The target is a stress-response A/B barrel domain-containing protein from Sordariomycetes, with this sequence: MPIFHAVLFKLKSGVSEAQLAELRAAGEGMLGAIPGLQSFHMGPPVPSTAHRAQGFNMAIMTIIDTEENLLAYAGHPAHLKVHNLRLPLCDETVVYDLEI

The starting design is a helical minibinder of 89 residues: SILEAHRQEALRKAALLKELARQTAAIGSSPKLQRAEKLGNDFGSYLESVAANAGKKDDQDFSYLFEVMDRIYEYLKRNIAKARAEAAQ

Predicted starting complex, target first:
């Protein structure tokens, strides 16, 4: 059963477009590098419903083919790079994983 | 120092993961066992790299890293226990 791995975060004030571009490029770089990673998506909430996002203003969403590969993904250096780039940009993070 | 503590902890976890990889390889060579061995060796080697580079640009989230590596360690321990039980039957 594939896992939809959703990471919602609240960007700090002053995060630049260049910082977000670096984060996005690192995230896109995980595709093809991490076994079982099927997709990568990063973006802000859709404007028409953004008021319901409780202040979360950016998300990274991935699909990973198995729970075993989700665990390996978490420790993979390409993902750790993404994590380490994201952490200083954020005030708050919520992770939600569901089977699809 | 905090940095030296992180270096020592990374090396300790690396040794634990590589030992589990060695124990996995000693059981057999099925595809499942080969994947588990590779995970232990790959993550152990990465932790050694982290230890060697500790103190350079300090953007590593060690708390997250060590938590994830502990989960990988426990996963590999369960795989070894299961594989040994199956081999004993």
């Amino acid at each position: 059963m594939p896992i939809f791995h959703a990471v919602l975060f609240k960007l700090k004030s002053g995060v630049s477009e260049a910082q977000l571009a670096e984060l996005r490029a690192a995230g896109e770089g995980m595709l093809g590098a991490i076994p079982g990673l099927q997709s990568f998506h990063m973006g802000p909430p859709v404007p028409s419903t953004a008021h319901r996002a409780q202040g979360f203003n950016m998300a990274i969403m991935t699909i990973i083919d198995t729970e075993e590969n989700l665990l390996a993904y978490a420790g993979h250096p390409a993902h750790l790079k993404v994590h380490n780039l994201r952490l200083p940009l954020c005030d708050e993070t919520v992770v939600y994983d569901l089977e699809i | 120092s905090i940095l030296e503590a992180h270096r020592q902890e990374a090396l300790r976890k690396a040794a634990l993961l590589k030992e589990l990889a060695r124990q996995t390889a000693a059981i057999g060579s099925s595809p499942k066992l080969q994947r588990a061995e590779k995970l232990g060796n790959d993550f152990g080697s990465y932790l050694e790299s982290v230890a060697a580079n500790a103190g350079k640009k300090d953007d590593q989230d060690f708390s997250y890293l060590f938590e994830v590596m502990d989960r990988i360690y426990e996963y590999l321990k369960r795989n070894i226990a299961k594989a040994r039980a199956e081999a004993a039957q």

The site is a mostly helical stretch of the target from T66 to L87. One end is acidic, with E67 and E68 next to L71. The middle holds the small residues A72, A74 and G75, which leave the backbone accessible, and the far end offers P77, L80 and L87 among the polar H76, H79, H83 and N84. The binder meets this surface with its second and third helices.

Every structure and binding outcome here is a computational prediction, and none has been measured in an experiment. Each design is made from the best design so far and compared with it.

The first design carries L65W, in the binder's third helix, where the leucine only grazes target L80. Given this edit, the binder will likely bind the target worse. The tryptophan rests against target G75 and L80, and contacts appear toward the acidic end, but binder D61 loses its hydrogen bonds to target H83 and N84. The large ring may fit only at its neighbors' expense, and L65 stays.

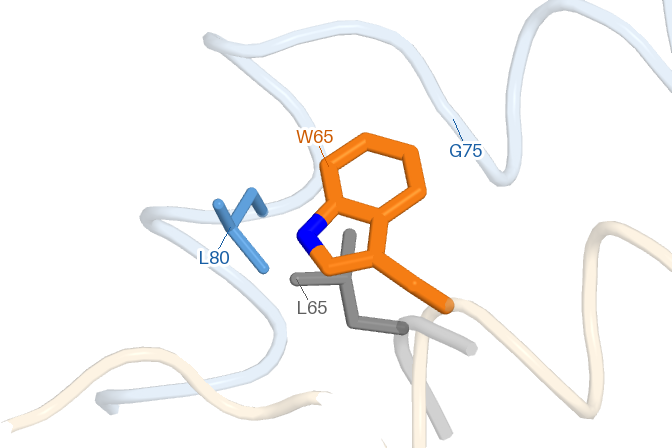
L65W beside target G75 and L80, with the old side chain in gray, the new one in orange and target residues in blue. Here and below, any dashes link polar atoms that lie close in one sampled model; the text follows the consensus of the predictions, so the two can differ.

The next design combines A36M in the second helix with Q60M in the third. A36 has no lasting target contact, while Q60 hydrogen bonds to target N84. In the prediction, the pair seems favorable to binding. M36 brushes target E68, and M60 makes no steady contact. Binder D61 loses some of its hold on the far end, but binder K32 gains a salt bridge to target E68, and binder R35 and L39 meet target T66 and E68, respectively. Closer engagement of the acidic end may explain the gain, though this design cannot separate the edits. Both are carried forward.

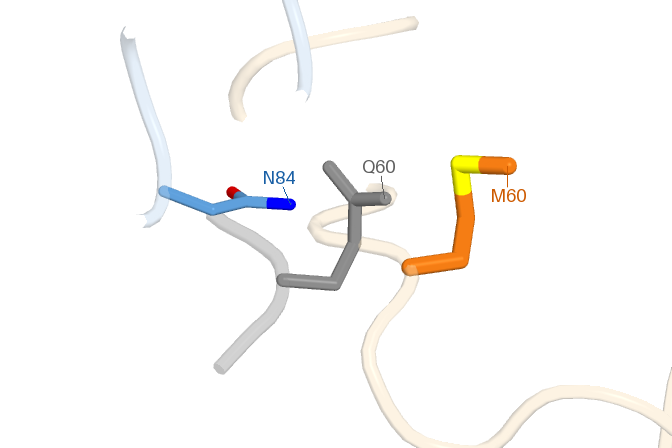
Q60M on the binder, shown with target N84.

F43Q replaces a second-helix phenylalanine that lies over target A72 and G75. Relative to the best design so far, it is predicted to be beneficial for binding. The glutamine keeps the A72 contact, binder Y46 gains a hydrogen bond to the backbone of target G75, and binder M60 reaches target L80, although binder L39 leaves target L71. Removing the rigid ring plausibly gives Y46 room to approach the backbone. Q43 is kept.

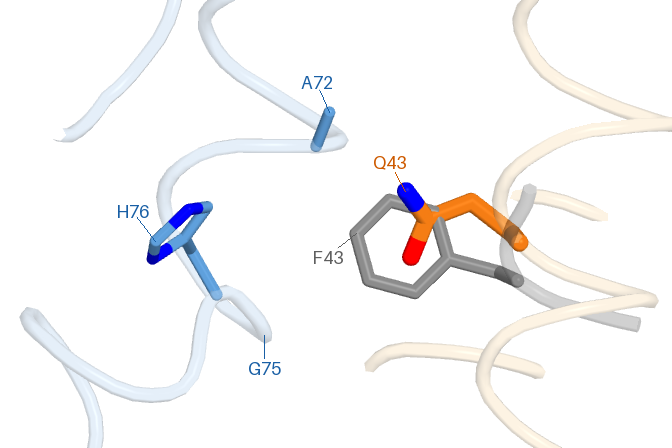
F43Q, shown with target A72, G75 and H76.

M60Q restores the starting glutamine where the methionine now leans on target L80. Predicted binding after this edit is on par with that of the best design so far. Q60 finds no steady partner, and the hydrogen bond from binder Y46 to target G75 disappears. The methionine therefore looks dispensable, which indirectly suggests that A36M mattered more in the earlier pair. With nothing gained, M60 remains.

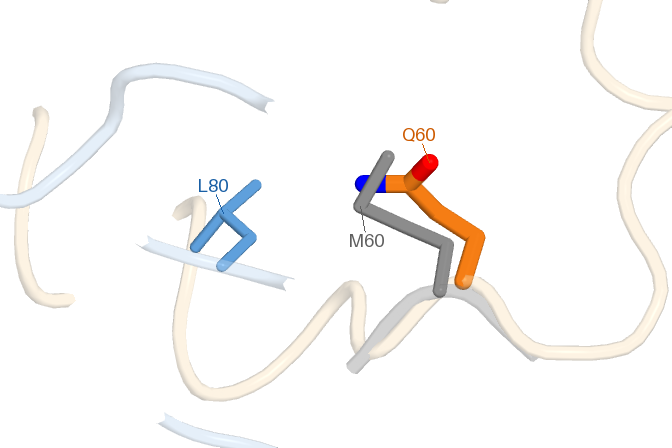
M60Q, shown with target L80.

Y64T shortens a third-helix residue whose ring lies against target L80 and H83. The modelled interaction is undisturbed by the edit. Threonine still reaches L80 but not H83, while binder V68 picks up target G75 and binder M60 releases L80. These gains and losses may roughly cancel, and Y64 is retained.

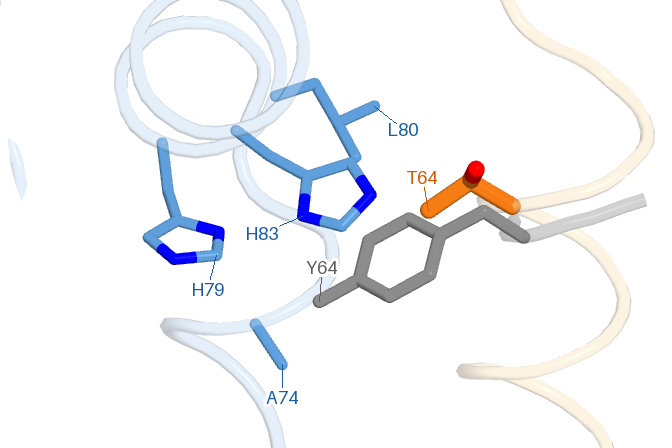
Y64T, shown with target A74, H79, L80 and H83.

K57Y changes a lysine in the loop before the binder's third helix, where it has no stable contact with the target. Set against the best design so far, the computed result is better binding. The tyrosine settles onto target L80, which binder M60 gives up. Binder Y46 also closes on target G75, binder Y64 meets target A74, and binder D61 hydrogen bonds to target N84. An aromatic ring suits an exposed leucine, and anchoring the loop there probably helps seat both helices. Y57 is carried forward.

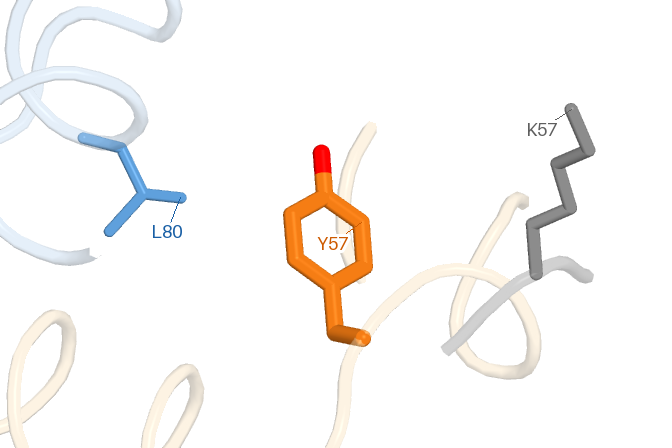
K57Y near target L80, with the old binder laid onto the new pose.

L39D and Q43H come together in the second helix, where L39 touches target E68 and A72, and Q43 also touches A72. With these edits, the binder is expected to bind far worse. The pose shifts, H43 lies against target G75, and D39 sits close to the negative charge of target E68. Binder K32 loses its salt bridge, and binder R35 leaves target T66 and E68. Repulsion between the carboxylates is a likely cause, though the histidine may contribute. Neither edit is kept.

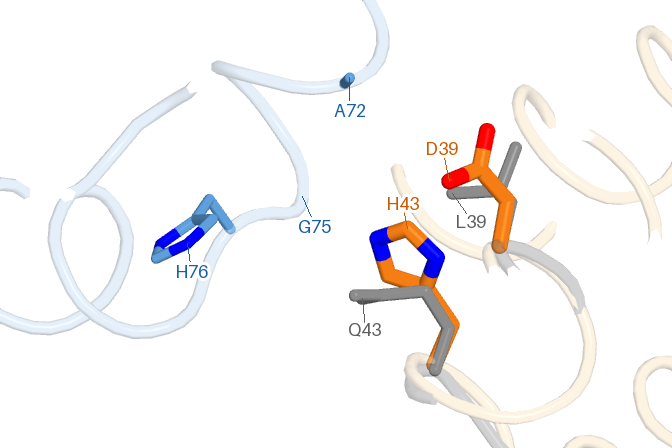
L39D and Q43H with target A72, G75 and H76, the old binder laid onto the new pose.

I72K puts a charge in the third helix, where the isoleucine rests on target L71. Placed in the best design so far, it seems unfavorable to predicted binding. The lysine still touches L71 and adds hydrogen bonds to the backbone of target L71 and A74. However, binder Y57 leaves target L80, and binder D61 trades target N84 for H83. New hydrogen bonds need not be a net gain: these may not repay the cost of drawing a charge out of water and disturbing other contacts. I72 stays.

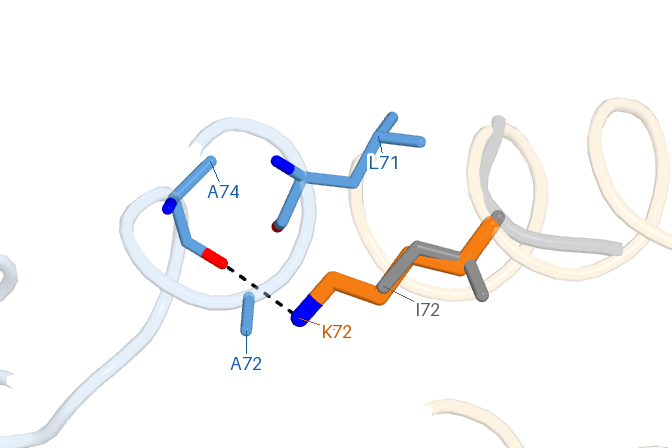
I72K, shown with target L71, A72 and A74.

R71N alters the neighboring binder residue, an arginine that only skims target A74. The edit is predicted to be neutral for binding. The asparagine makes similarly faint contact with target L71, and the other contacts hold. The position appears peripheral to the interface, and R71 is left in place.

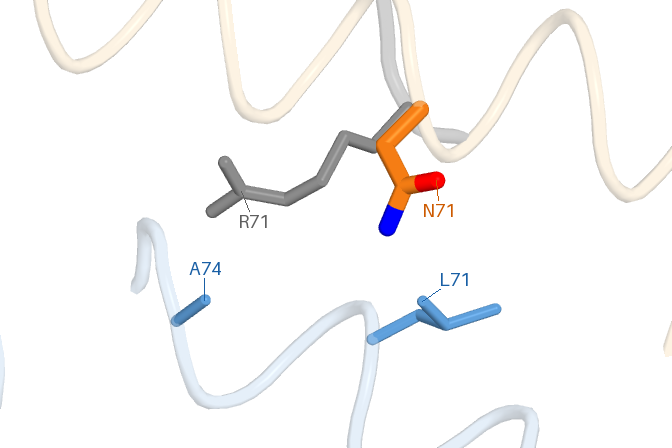
R71N on the binder, shown with target L71 and A74.

Another design pairs Y46R with L65A. Binder Y46 covers target G75 and P77 and hydrogen bonds to the G75 backbone, while binder L65 also touches G75. Computed binding after these edits is worse than that of the best design so far. The arginine bonds to the backbone of target A72 and G75 but exchanges P77 for H76, and the alanine falls short of the target. Binder Y57 and Y64 lose target L80 and A74, respectively. Reduced nonpolar contact at either edited position could be responsible, and both edits are dropped.

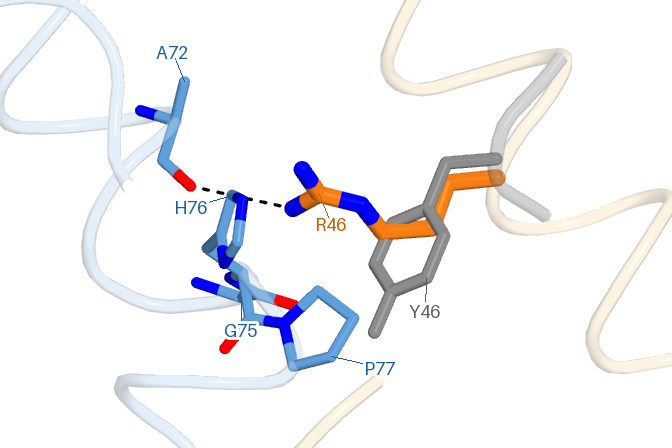
Y46R, shown with target A72, G75, H76 and P77.

Y46I replaces the same tyrosine over target G75 and P77, this time alongside V68L, at a third-helix valine that touches target A74. With these edits, the modelled interaction is severely undermined. The isoleucine scarcely reaches G75 and P77, and its side chain cannot form the hydrogen bond. L68 keeps its contact with A74, but binder Y64 loses its own. Both the missing tyrosine and crowding by the leucine are plausible causes, so neither edit can be singled out. Y46 and V68 remain.

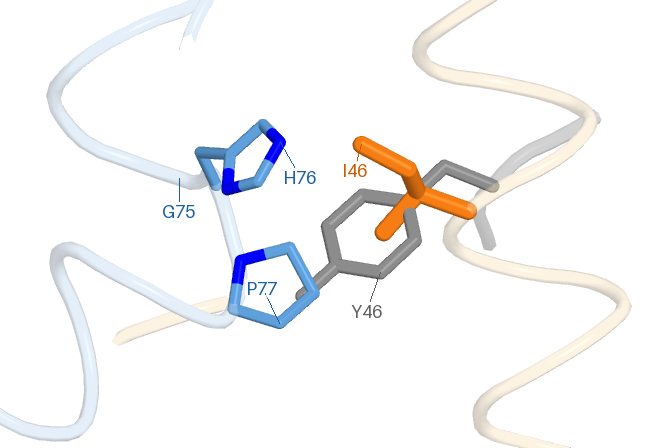
Y46I, shown with target G75, H76 and P77.

M60L and L65E change the third helix, where M60 lightly brushes target L87 and L65 sits against target G75. The comparison with the best design so far predicts far worse binding. L60 grazes target L80, and E65 now lies against that leucine too. Binder Y57 loses L80, and binder Y46 loses its hold on G75, hydrogen bond included. Since position 60 has tolerated change, the likelier cause is a carboxylate in nonpolar surroundings, though it is not tested alone. The pair is set aside.

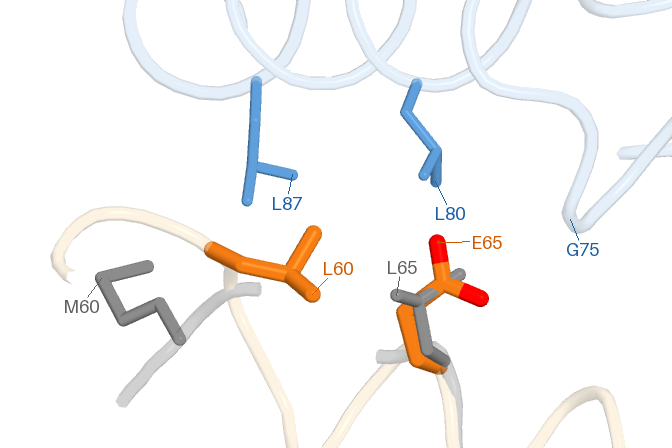
L65E and M60L, shown with target G75, L80 and L87.

H6N lies in the binder's first helix, where the histidine has no regular contact with the target. Given this edit, the binder is expected to bind no differently. The asparagine makes no steady contact either, presumably because it is too far from the site. H6 stays.

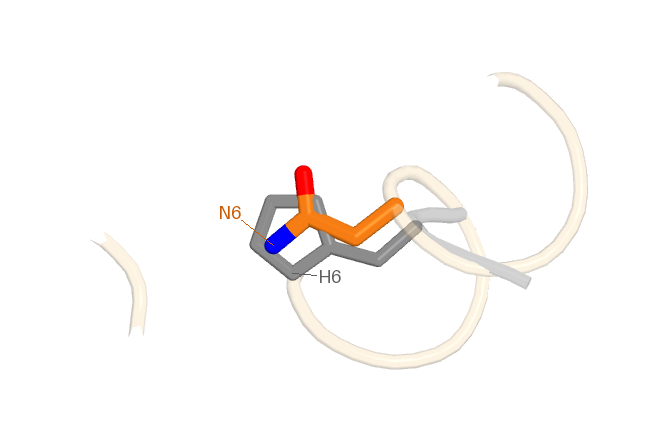
H6N, with no target residue near enough to be drawn.

L39F enlarges the binder leucine that touches target E68 and A72. In the model, this edit seems unfavorable to binding. The phenylalanine keeps E68 but loses A72, binder K32 loses its salt bridge, and binder R35 comes away from target T66 and E68. Those K32 and R35 contacts also vanished in the design containing L39D, suggesting that they depend on a moderately sized, uncharged neighbor. L39 is retained.

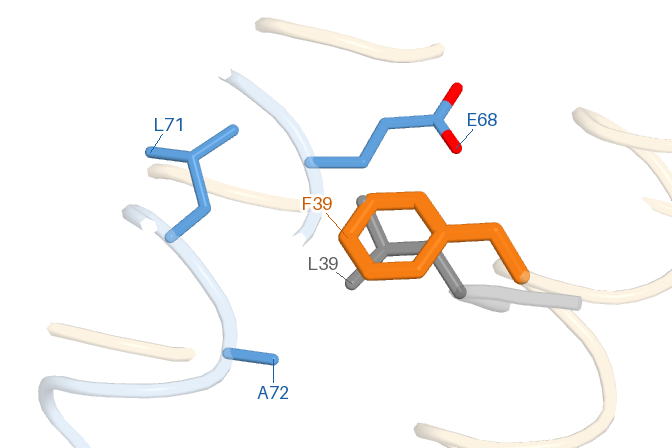
L39F, shown with target E68, L71 and A72.

M60Q returns, now with Y57 present and the methionine only just reaching target L87. Relative to the best design so far, it is likely neutral for predicted binding. The glutamine lies against L87, and nothing else changes. The matching outcome in both backgrounds suggests that methionine offers nothing special here, but M60 remains.

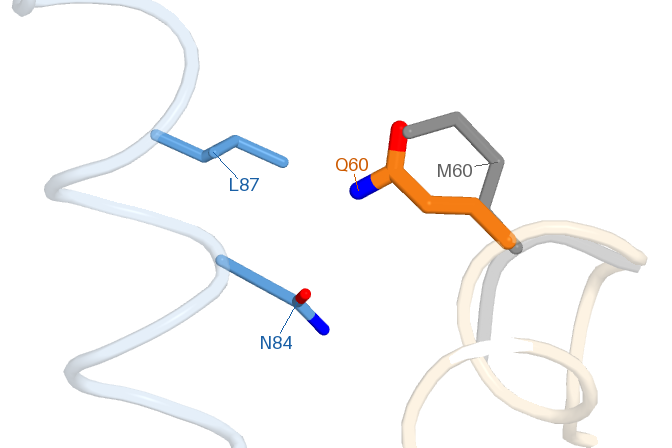
M60Q, shown with target N84 and L87.

Y64Q replaces a binder tyrosine that now touches target A74, L80 and H83 and hydrogen bonds to the A74 backbone. Predicted binding after the edit is worse than that of the best design so far. Glutamine keeps L80 and H83 but loses A74, and binder Y57, D61 and L65 lose their respective contacts with target L80, N84 and G75. Y64T was tolerated before the tyrosine had engaged A74, so the ring's value may depend on its surroundings, although the replacements also differ. Y64 stays.

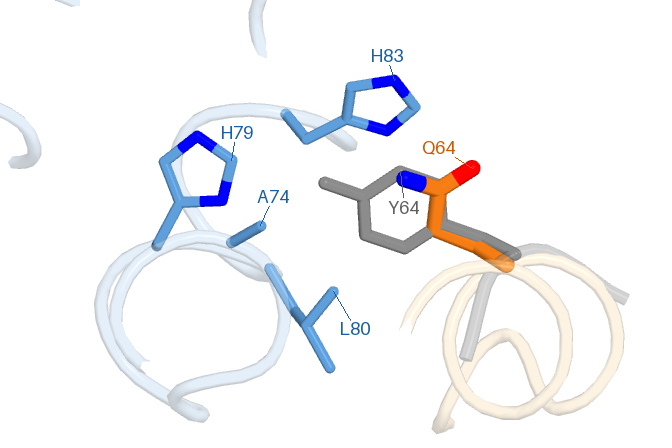
Y64Q, shown with target A74, H79, L80 and H83.

Y46M is combined with Y75F. Binder Y46 bonds to the backbone of target G75 and covers G75 and P77, while Y75, in the third helix, lies across target E67, E68 and L71 and hydrogen bonds to E68. Owing to these edits, the computed interaction is undermined. M46 retains only its side-chain contact with G75, and F75 keeps the ring contacts without the hydrogen bond. Losing either hydroxyl, or the P77 contact, could account for the result. Neither edit is kept.

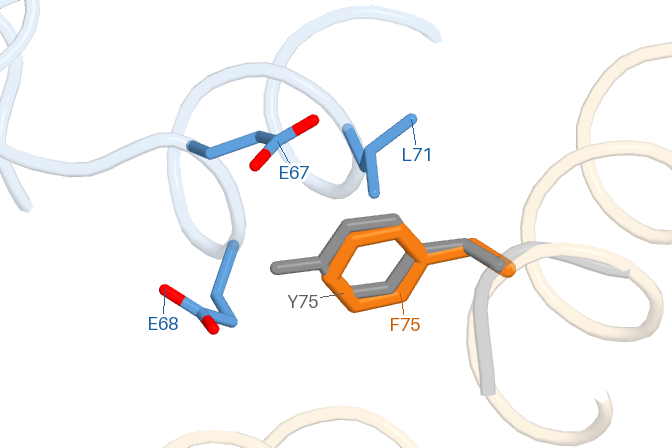
Y75F on the binder, shown with target E67, E68 and L71.

The best design overall carries A36M, F43Q, K57Y and Q60M. It is predicted to bind far better than the start, with a confidently modelled interface, and has this sequence: SILEAHRQEALRKAALLKELARQTAAIGSSPKLQRMEKLGNDQGSYLESVAANAGKYDDMDFSYLFEVMDRIYEYLKRNIAKARAEAAQ

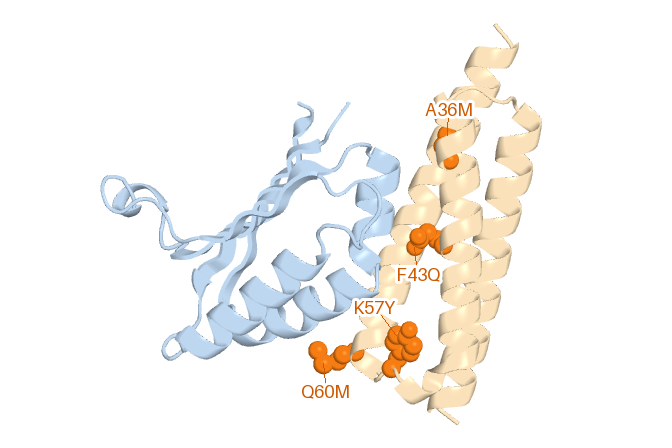
The whole final complex, with the target in pale blue, the binder in pale orange and side chains that differ from the start as orange spheres.

At the target's acidic end, the predictions favor positive binder residues, K32 and R35, paired with target E68, with Y75 donating a hydrogen bond to the same glutamate. Nearby they favor medium-sized nonpolar side chains: binder L39 against target E68 and A72, I72 against target L71, and probably M36. Across the middle, they favor binder tyrosines at 46 and 64, which cover the surface while bonding to the target backbone, supported by L65 and V68 and by glutamine rather than phenylalanine at 43. At the far end, they favor a tyrosine at binder position 57 on target L80, with binder D61 reaching target N84.

Binder positions 6, 60 and 71 appear tolerant of the single edits tried. The predictions disfavor large rings at 39 and 65 and lysine at 72. On the less certain evidence of paired edits, they also disfavor an acidic residue at 39 or 65 and the loss of the tyrosine at 46.